# Mutating a nanobody against an archaeal VOC family protein

The target is a VOC family protein from a Candidatus Bathyarchaeota archaeon, and the sequence used here may be just one domain of it. Its binding site combines strands, which present hydrophobic and charged side chains, with several nearby loops.

Target sequence: MRFTANRDVAISVENLEKSRKFYEETLGLKLVESGTRRAVYDAGHLTLYIVEGMPHPPVLSFTVESLHAAKRRLLKRDCEIVVERENSLYFRNPSGVVFDVIEPK

Starting nanobody (VHH, 115 residues): QVQLVESGGGLVQAGGSLRLSCAASGFIDNIIALAWYRQAPGKEREWVAAIIILFGTIKYADSVKGRFTISRDNAKNTVYLQMNSLKPEDTAVYYCYVESDDEYWGQGTQVTVSA

Predicted starting complex, target first:
Amino acid sequence: MRFTANRDVAISVENLEKSRKFYEETLGLKLVESGTRRAVYDAGHLTLYIVEGMPHPPVLSFTVESLHAAKRRLLKRDCEIVVERENSLYFRNPSGVVFDVIEPK
Amino acid sequence: QVQLVESGGGLVQAGGSLRLSCAASGFIDNIIALAWYRQAPGKEREWVAAIIILFGTIKYADSVKGRFTISRDNAKNTVYLQMNSLKPEDTAVYYCYVESDDEYWGQGTQVTVSA
Repeated sequence: MRFTANRDVAISVENLEKSRKFYEETLGLKLVESGTRRAVYDAGHLTLYIVEGMPHPPVLSFTVESLHAAKRRLLKRDCEIVVERENSLYFRNPSGVVFDVIEPK
Repeated sequence: QVQLVESGGGLVQAGGSLRLSCAASGFIDNIIALAWYRQAPGKEREWVAAIIILFGTIKYADSVKGRFTISRDNAKNTVYLQMNSLKPEDTAVYYCYVESDDEYWGQGTQVTVSA
């Protein structure tokens, strides 16, 4: 089984409106999607998902062929599953690092 | 639909203590963060204390650090805010907040600190 890094990075920010100004005006990033609680930017080699909520540092994402198999492996290696959805999960490893895992449809 | 209910607010003299509680009326899945916010008259709602479940960390606003403590009882699905050494500047409506797939806000509980 292989976890393949994808191009998605998530960041949570306290004030989306102020943060959009930074990413769009200061960094010059191209807005490709916006909503009431998120903005998505094309940053060249990365897609940045800026979500409004309690601030947290960037979360890297992996793609796997099977979310079920990935979850079992992570639990056997002392990872904690913090968020779980139909085709994705967030986990925290024993060092406290958080990752996203996606099973593409 | 799940509701958050705060309790423990009231009138207290400066230097005193209060403990706020927040209970959910039902189950909330996939909790990312638990927090307390407050809003004083004429001011914007501001973040006070948070447990960032996703990262397993706790954060406090500078104005309350060392005086307030946020905690969680996983068995009871209850979040607490212990407020010590209260100051008149802490007077506000305090709101419980849960971040999951959706946002959940309590109705607020008044804390009034008299000089």

Residues are numbered sequentially along each chain, without an antibody numbering scheme. The structures are computed, and every effect on binding is a model's judgment of the interface rather than a measurement.

In the starting design, the binder's CDR2 lies against target V82, Y90, R92 and V98 and the loop bearing H56 and P57. Framework and CDR side chains surround target M54. CDR1 reaches target V83 and E84, while CDR3 forms salt bridges with target R37 and R85.

Each variant is built from the running best and compared with it. Mutations always refer to the binder.

## A35->L + Y97->F

A35->L + Y97->F is predicted to destabilize the complex. Binder A35 in CDR1 and Y97 in CDR3 both pack against target M54, and the variant has no reliable pose. Leucine may crowd the methionine, or the tyrosine hydroxyl may be missed, but the pair cannot tell us which. The starting design remains the running best.

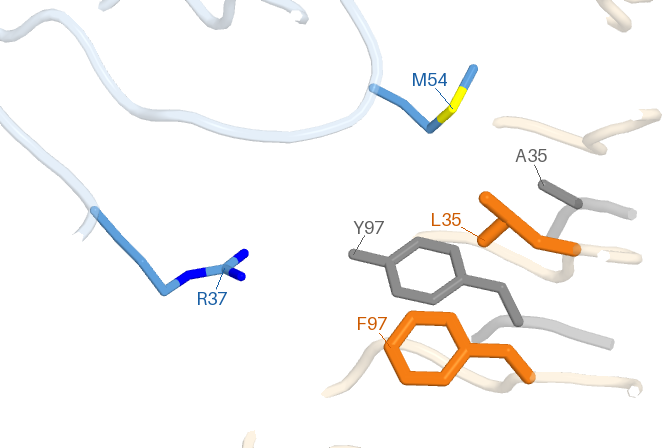
A35->L + Y97->F near target R37 and M54, with old side chains in gray, new ones in orange and target residues in blue. Throughout, dashed lines are the polar contacts of just the one model drawn; only those that persist from model to model count as bonds in the text.

## I31->V

I31->V leaves the modelled interaction essentially unchanged. This CDR1 isoleucine only grazes target V82, and the shorter valine makes no consistent contact. Such a marginal touch apparently contributes little, and I31 is kept.

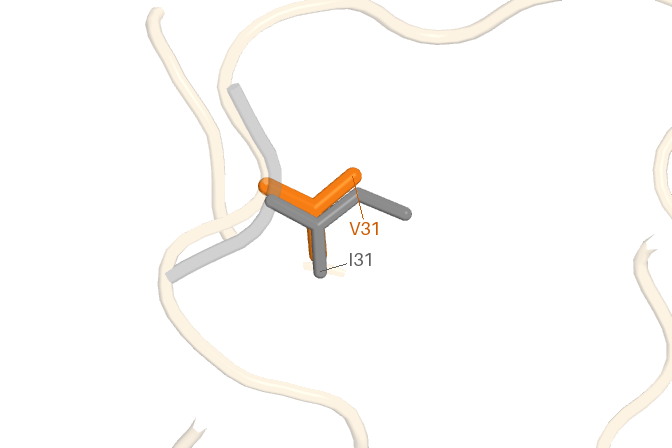
I31->V, with no target residue close enough to be drawn.

## L54->V + D101->E

With L54->V + D101->E, the modelled interaction gets much weaker. In CDR2, L54 packs against target V82, Y90 and V98, and its backbone hydrogen-bonds to target R92. In CDR3, D101 forms a salt bridge with target R85.

The variant cannot be placed with confidence. Valine may underfill the hydrophobic patch, and glutamate may hold its charge too far out. Either could be responsible, and neither is kept.

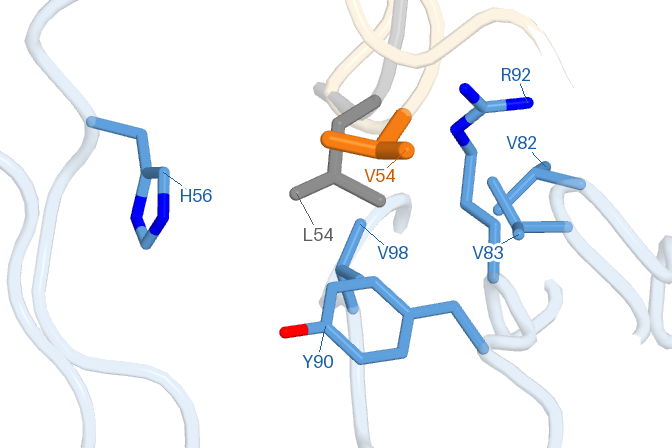
L54->V beside target V82, Y90, R92 and V98.

## L54->I

L54->I outperforms the starting design in silico. Isoleucine keeps the packing on target V82 and Y90 and the backbone bond to R92, while exchanging contact with V98 for contact with H56. It is as large and hydrophobic as leucine but branches closer to the backbone, so the gain probably comes from shape. This variant becomes the running best.

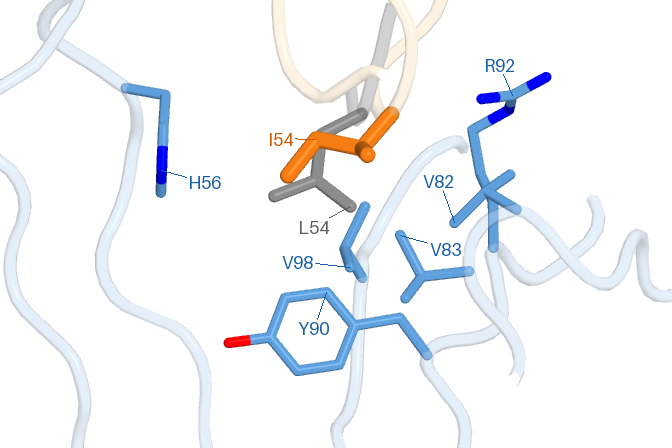
L54->I among target H56, V82, Y90, R92 and V98.

## I53->V

I53->V is predicted to stabilize the complex. This CDR2 residue hydrogen-bonds to target R92 through its backbone both before and after, so the contacts do not explain the gain. A smaller side chain might help the loop settle. V53 joins I54 in the running best.

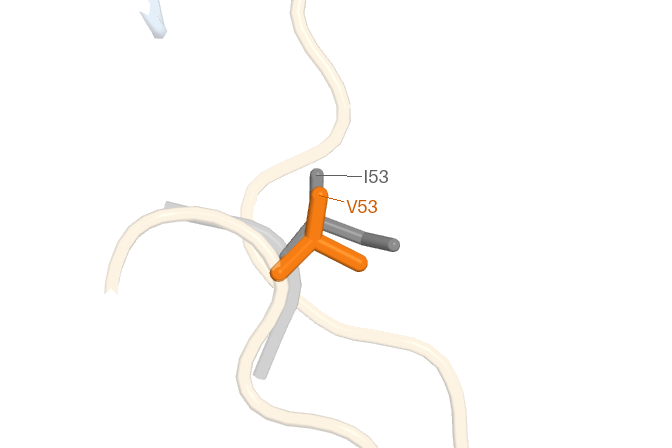
I53->V, which has no target residue near enough to show.

## I54->T

I54->T underperforms badly in silico. Binder I54 rests on target H56, V82 and Y90, whereas the threonine variant finds no dependable pose. Threonine keeps the branching but is shorter and carries a hydroxyl, which likely suits this largely nonpolar patch poorly. I54 stays.

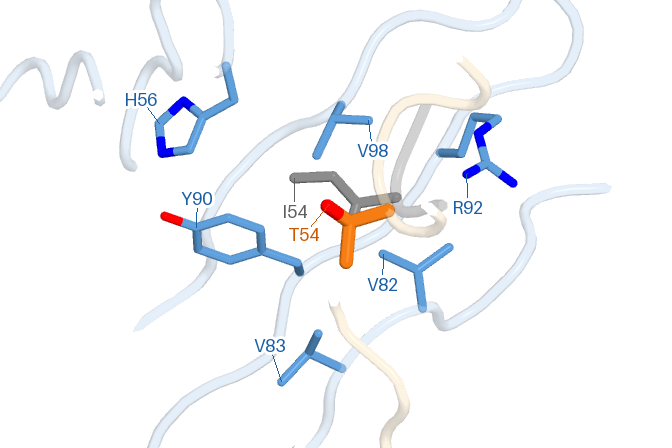
I54->T facing target H56, V82, Y90 and R92.

## I52->F + F55->L

I52->F + F55->L is predicted to destabilize the complex severely. In the running best, these CDR2 residues share one target loop: I52 packs on M54 and H56, and F55 on H56, P57 and the nearby strand residue V98. The variant has no convincing pose. Added bulk at 52 could clash, and losing the ring at 55 could leave a gap, though the effects cannot be separated. Both mutations are dropped.

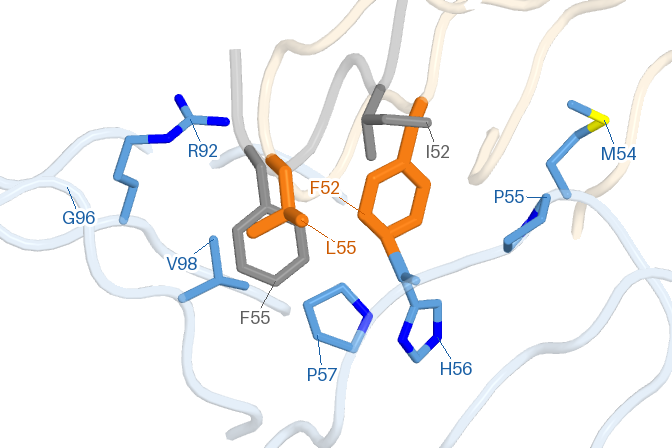
I52->F + F55->L alongside target M54, H56, P57 and V98.

## N30->S

The modelled interaction gets weaker with N30->S. Binder N30, in CDR1, packs on target V83 and hydrogen-bonds to the backbone of E84. Serine merely brushes V83, E84 and R85. Although polar, it seems too short to reproduce the amide's hold on the strand, and N30 is retained.

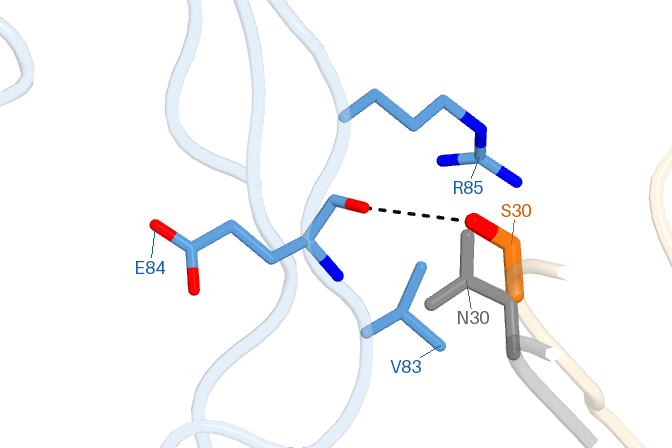
N30->S next to target V83, E84 and R85.

## D101->Y

D101->Y is predicted to destabilize the complex strongly. In the running best, D101 pairs with target R85 and uses its backbone to hydrogen-bond to target R37. With tyrosine, no trustworthy pose emerges. A bulky neutral ring cannot form the salt bridge and may not fit where the aspartate does, so D101 stays.

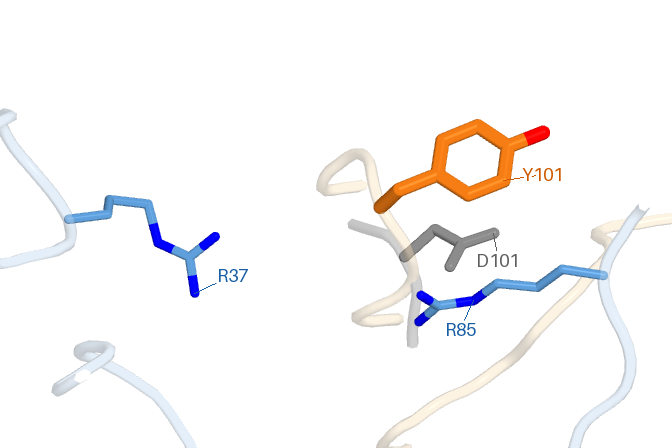
D101->Y near target R37 and R85.

## N30->D

N30->D falls far short of the running best in silico. The aspartate still packs on target V83 and still hydrogen-bonds to the E84 backbone, so the local contacts do not account for the drop. Elsewhere, binder A35 loses contact with target M54, and binder I52 with target H56.

One plausible cause is the new negative charge beside the acidic E84, which could shift the whole nanobody. The asparagine is kept.

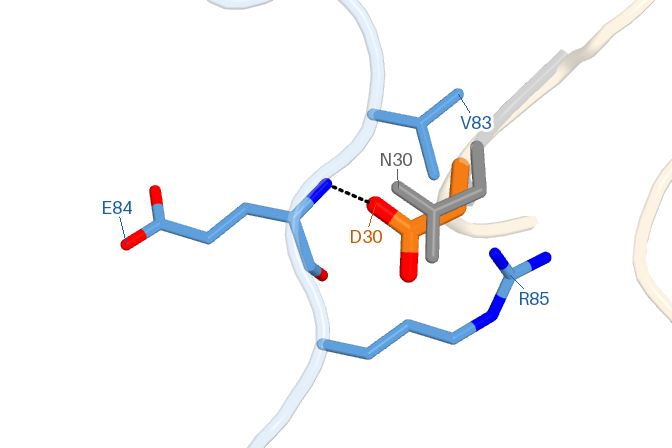
N30->D beside target V83, E84 and R85.

## F55->Y

F55->Y makes the modelled interaction weaker. Tyrosine packs on target H56, P57 and V98 just as phenylalanine does, but binder I52 no longer reaches H56. The added hydroxyl may be awkward to accommodate on this mostly hydrophobic surface, nudging CDR2 out of position. F55 remains.

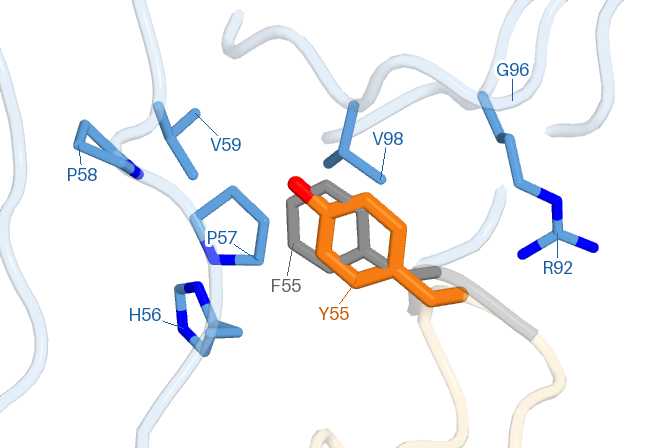
F55->Y against target H56, P57, V59 and V98.

## N30->R + F55->I

N30->R + F55->I underperforms by a wide margin in silico. It replaces both the amide that holds target V83 and E84 and the ring that covers target H56, P57 and V98, and the resulting pose is too uncertain to read. Arginine may be too long and isoleucine too small, but this variant cannot apportion the loss. The running best is unchanged.

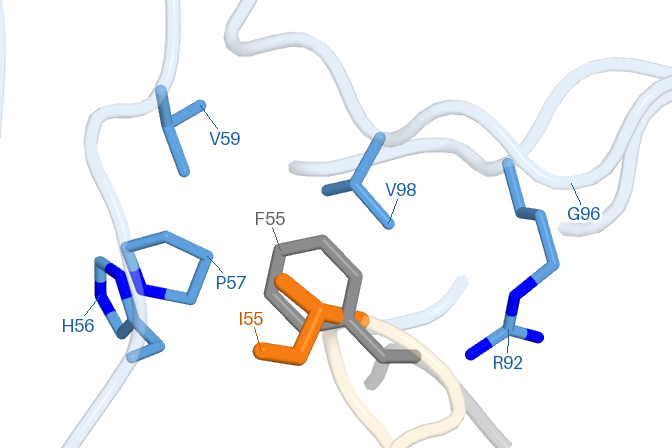
F55->I near target H56, P57 and V98.

## G56->A + E103->I

G56->A + E103->I is predicted to stabilize the complex. Binder G56 in CDR2 hardly reaches target R92, whereas alanine packs against it. In CDR3, E103 both packs on target R37 and forms a salt bridge with it, and isoleucine keeps only the packing. Binder A35 also loses contact with target M54.

Arginine has a hydrocarbon stretch below its charged tip, so nonpolar neighbours could suit both target residues. Neither mutation can take the credit alone, and both enter the running best.

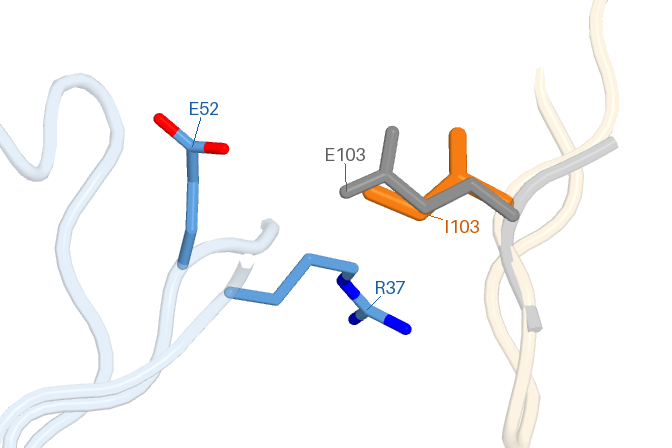
E103->I beside target R37 and E52.

## F55->I

With F55->I alone, the modelled interaction gets much weaker. Phenylalanine spans target H56, P57 and V98, but isoleucine holds only P57. Binder I52 also loses target H56, and binder K59 loses its hydrogen bond to the backbone of target P55.

Hydrophobicity alone seems insufficient here, as the broad, flat ring probably helps seat the rest of CDR2. This mutation could also account for much of the loss in the earlier pairing with N30->R. F55 is kept.

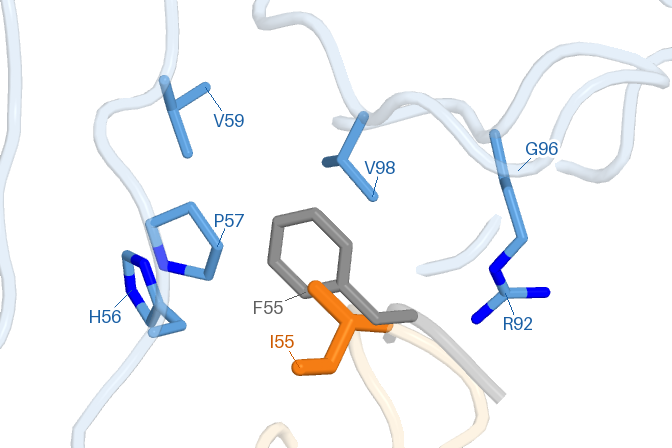
F55->I facing target H56, P57, V59 and V98.

## A56->T + I103->D

A56->T + I103->D underperforms the running best in silico. Threonine packs on target R92 as alanine does. Aspartate replaces the packing on target R37 with a salt bridge, while the backbone of binder D101 loses its hydrogen bond to that arginine.

A new charge pair evidently does not guarantee a predicted gain. It may cost more in neighbouring contacts than it returns, or the larger threonine may be at fault. A56 and I103 stay.

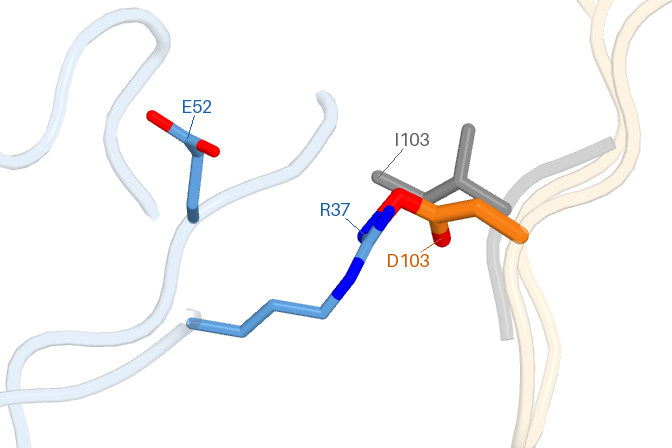
I103->D next to target R37 and E52.

## K59->I

K59->I is predicted to leave the complex about as stable as before. The CDR2 lysine hydrogen-bonds to the backbone of target P55, whereas isoleucine packs against that proline, and binder A35 regains contact with target M54. The lost bond and added packing may roughly cancel. The running best keeps K59.

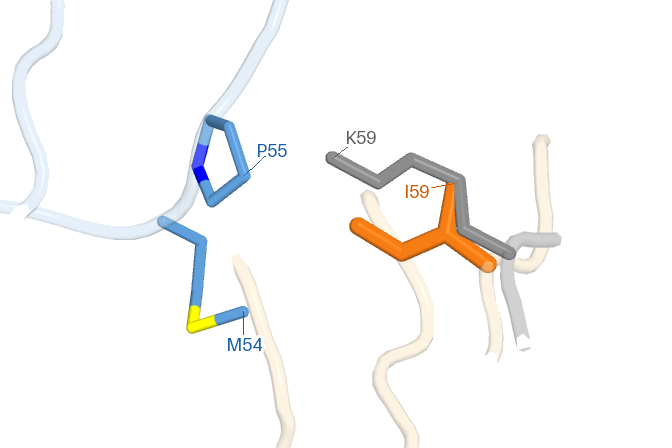
K59->I near target M54 and P55.

## N30->K + F55->T

N30->K + F55->T is predicted to destabilize the complex greatly, and no credible pose remains. Lysine replaces the short amide at target V83 and E84, while a small polar threonine replaces the ring on target H56, P57 and V98. Given the result with isoleucine at 55, losing the ring could be enough, so this says little about lysine itself. Neither mutation is carried forward.

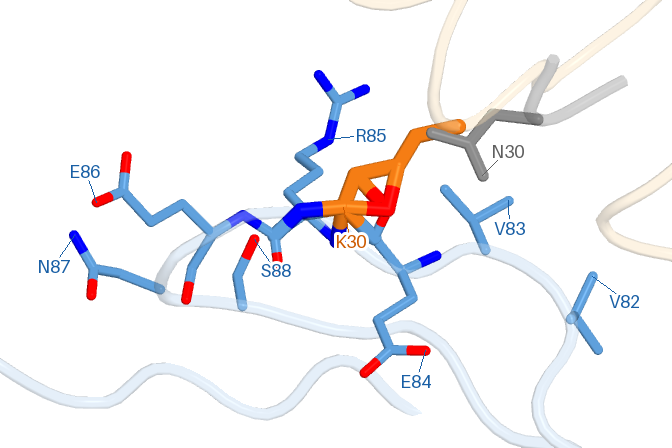
N30->K beside target V83, E84 and R85.

## The final design

The overall best carries I53->V + L54->I + G56->A + E103->I. It far outperforms the starting nanobody in silico, and its interface is predicted with confidence.

Final sequence: QVQLVESGGGLVQAGGSLRLSCAASGFIDNIIALAWYRQAPGKEREWVAAIIVIFATIKYADSVKGRFTISRDNAKNTVYLQMNSLKPEDTAVYYCYVESDDIYWGQGTQVTVSA

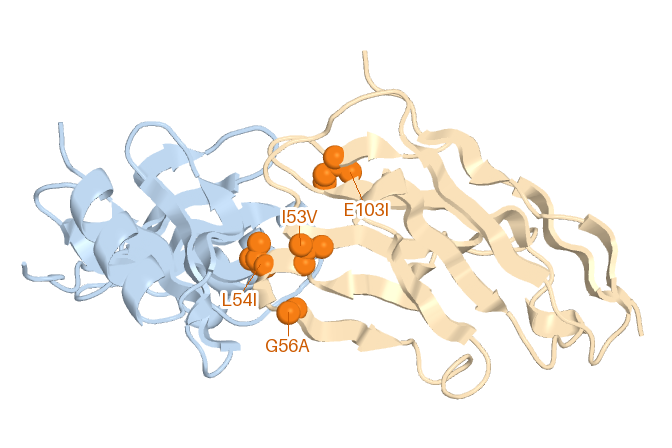
The final complex, with the target in pale blue, the binder in pale orange and the side chains that differ from the start as orange spheres.

## What this target wants from a binder

The predictions favor a closely fitted, hydrophobic CDR2. Binder position 54 does best with isoleucine against target H56, V82 and Y90, and position 55 with phenylalanine across target H56, P57 and V98. Valine is preferred to isoleucine at 53, and the backbones of 53 and 54 hydrogen-bond to target R92. Avoid threonine at 54, and isoleucine or tyrosine at 55.

Target M54 is enclosed by binder A33, Y37, W47, A50, I52 and Y97, and its backbone hydrogen-bonds to binder Y97 and E99. Both variants that add bulk here fare worse in silico, although each carries a second mutation.

Around this core, the predictions favor specific polar residues: neutral asparagine at binder position 30 for target V83 and E84, and aspartate at 101 for target R85. Avoid serine and especially aspartate at 30, and tyrosine at 101. Against target R92 and R37, they favor nonpolar packing from binder A56 and I103, judged as a pair, over either combination with a salt bridge at 103. Binder positions 31 and 59 appear more forgiving, each accepting the substitution tried with little predicted change.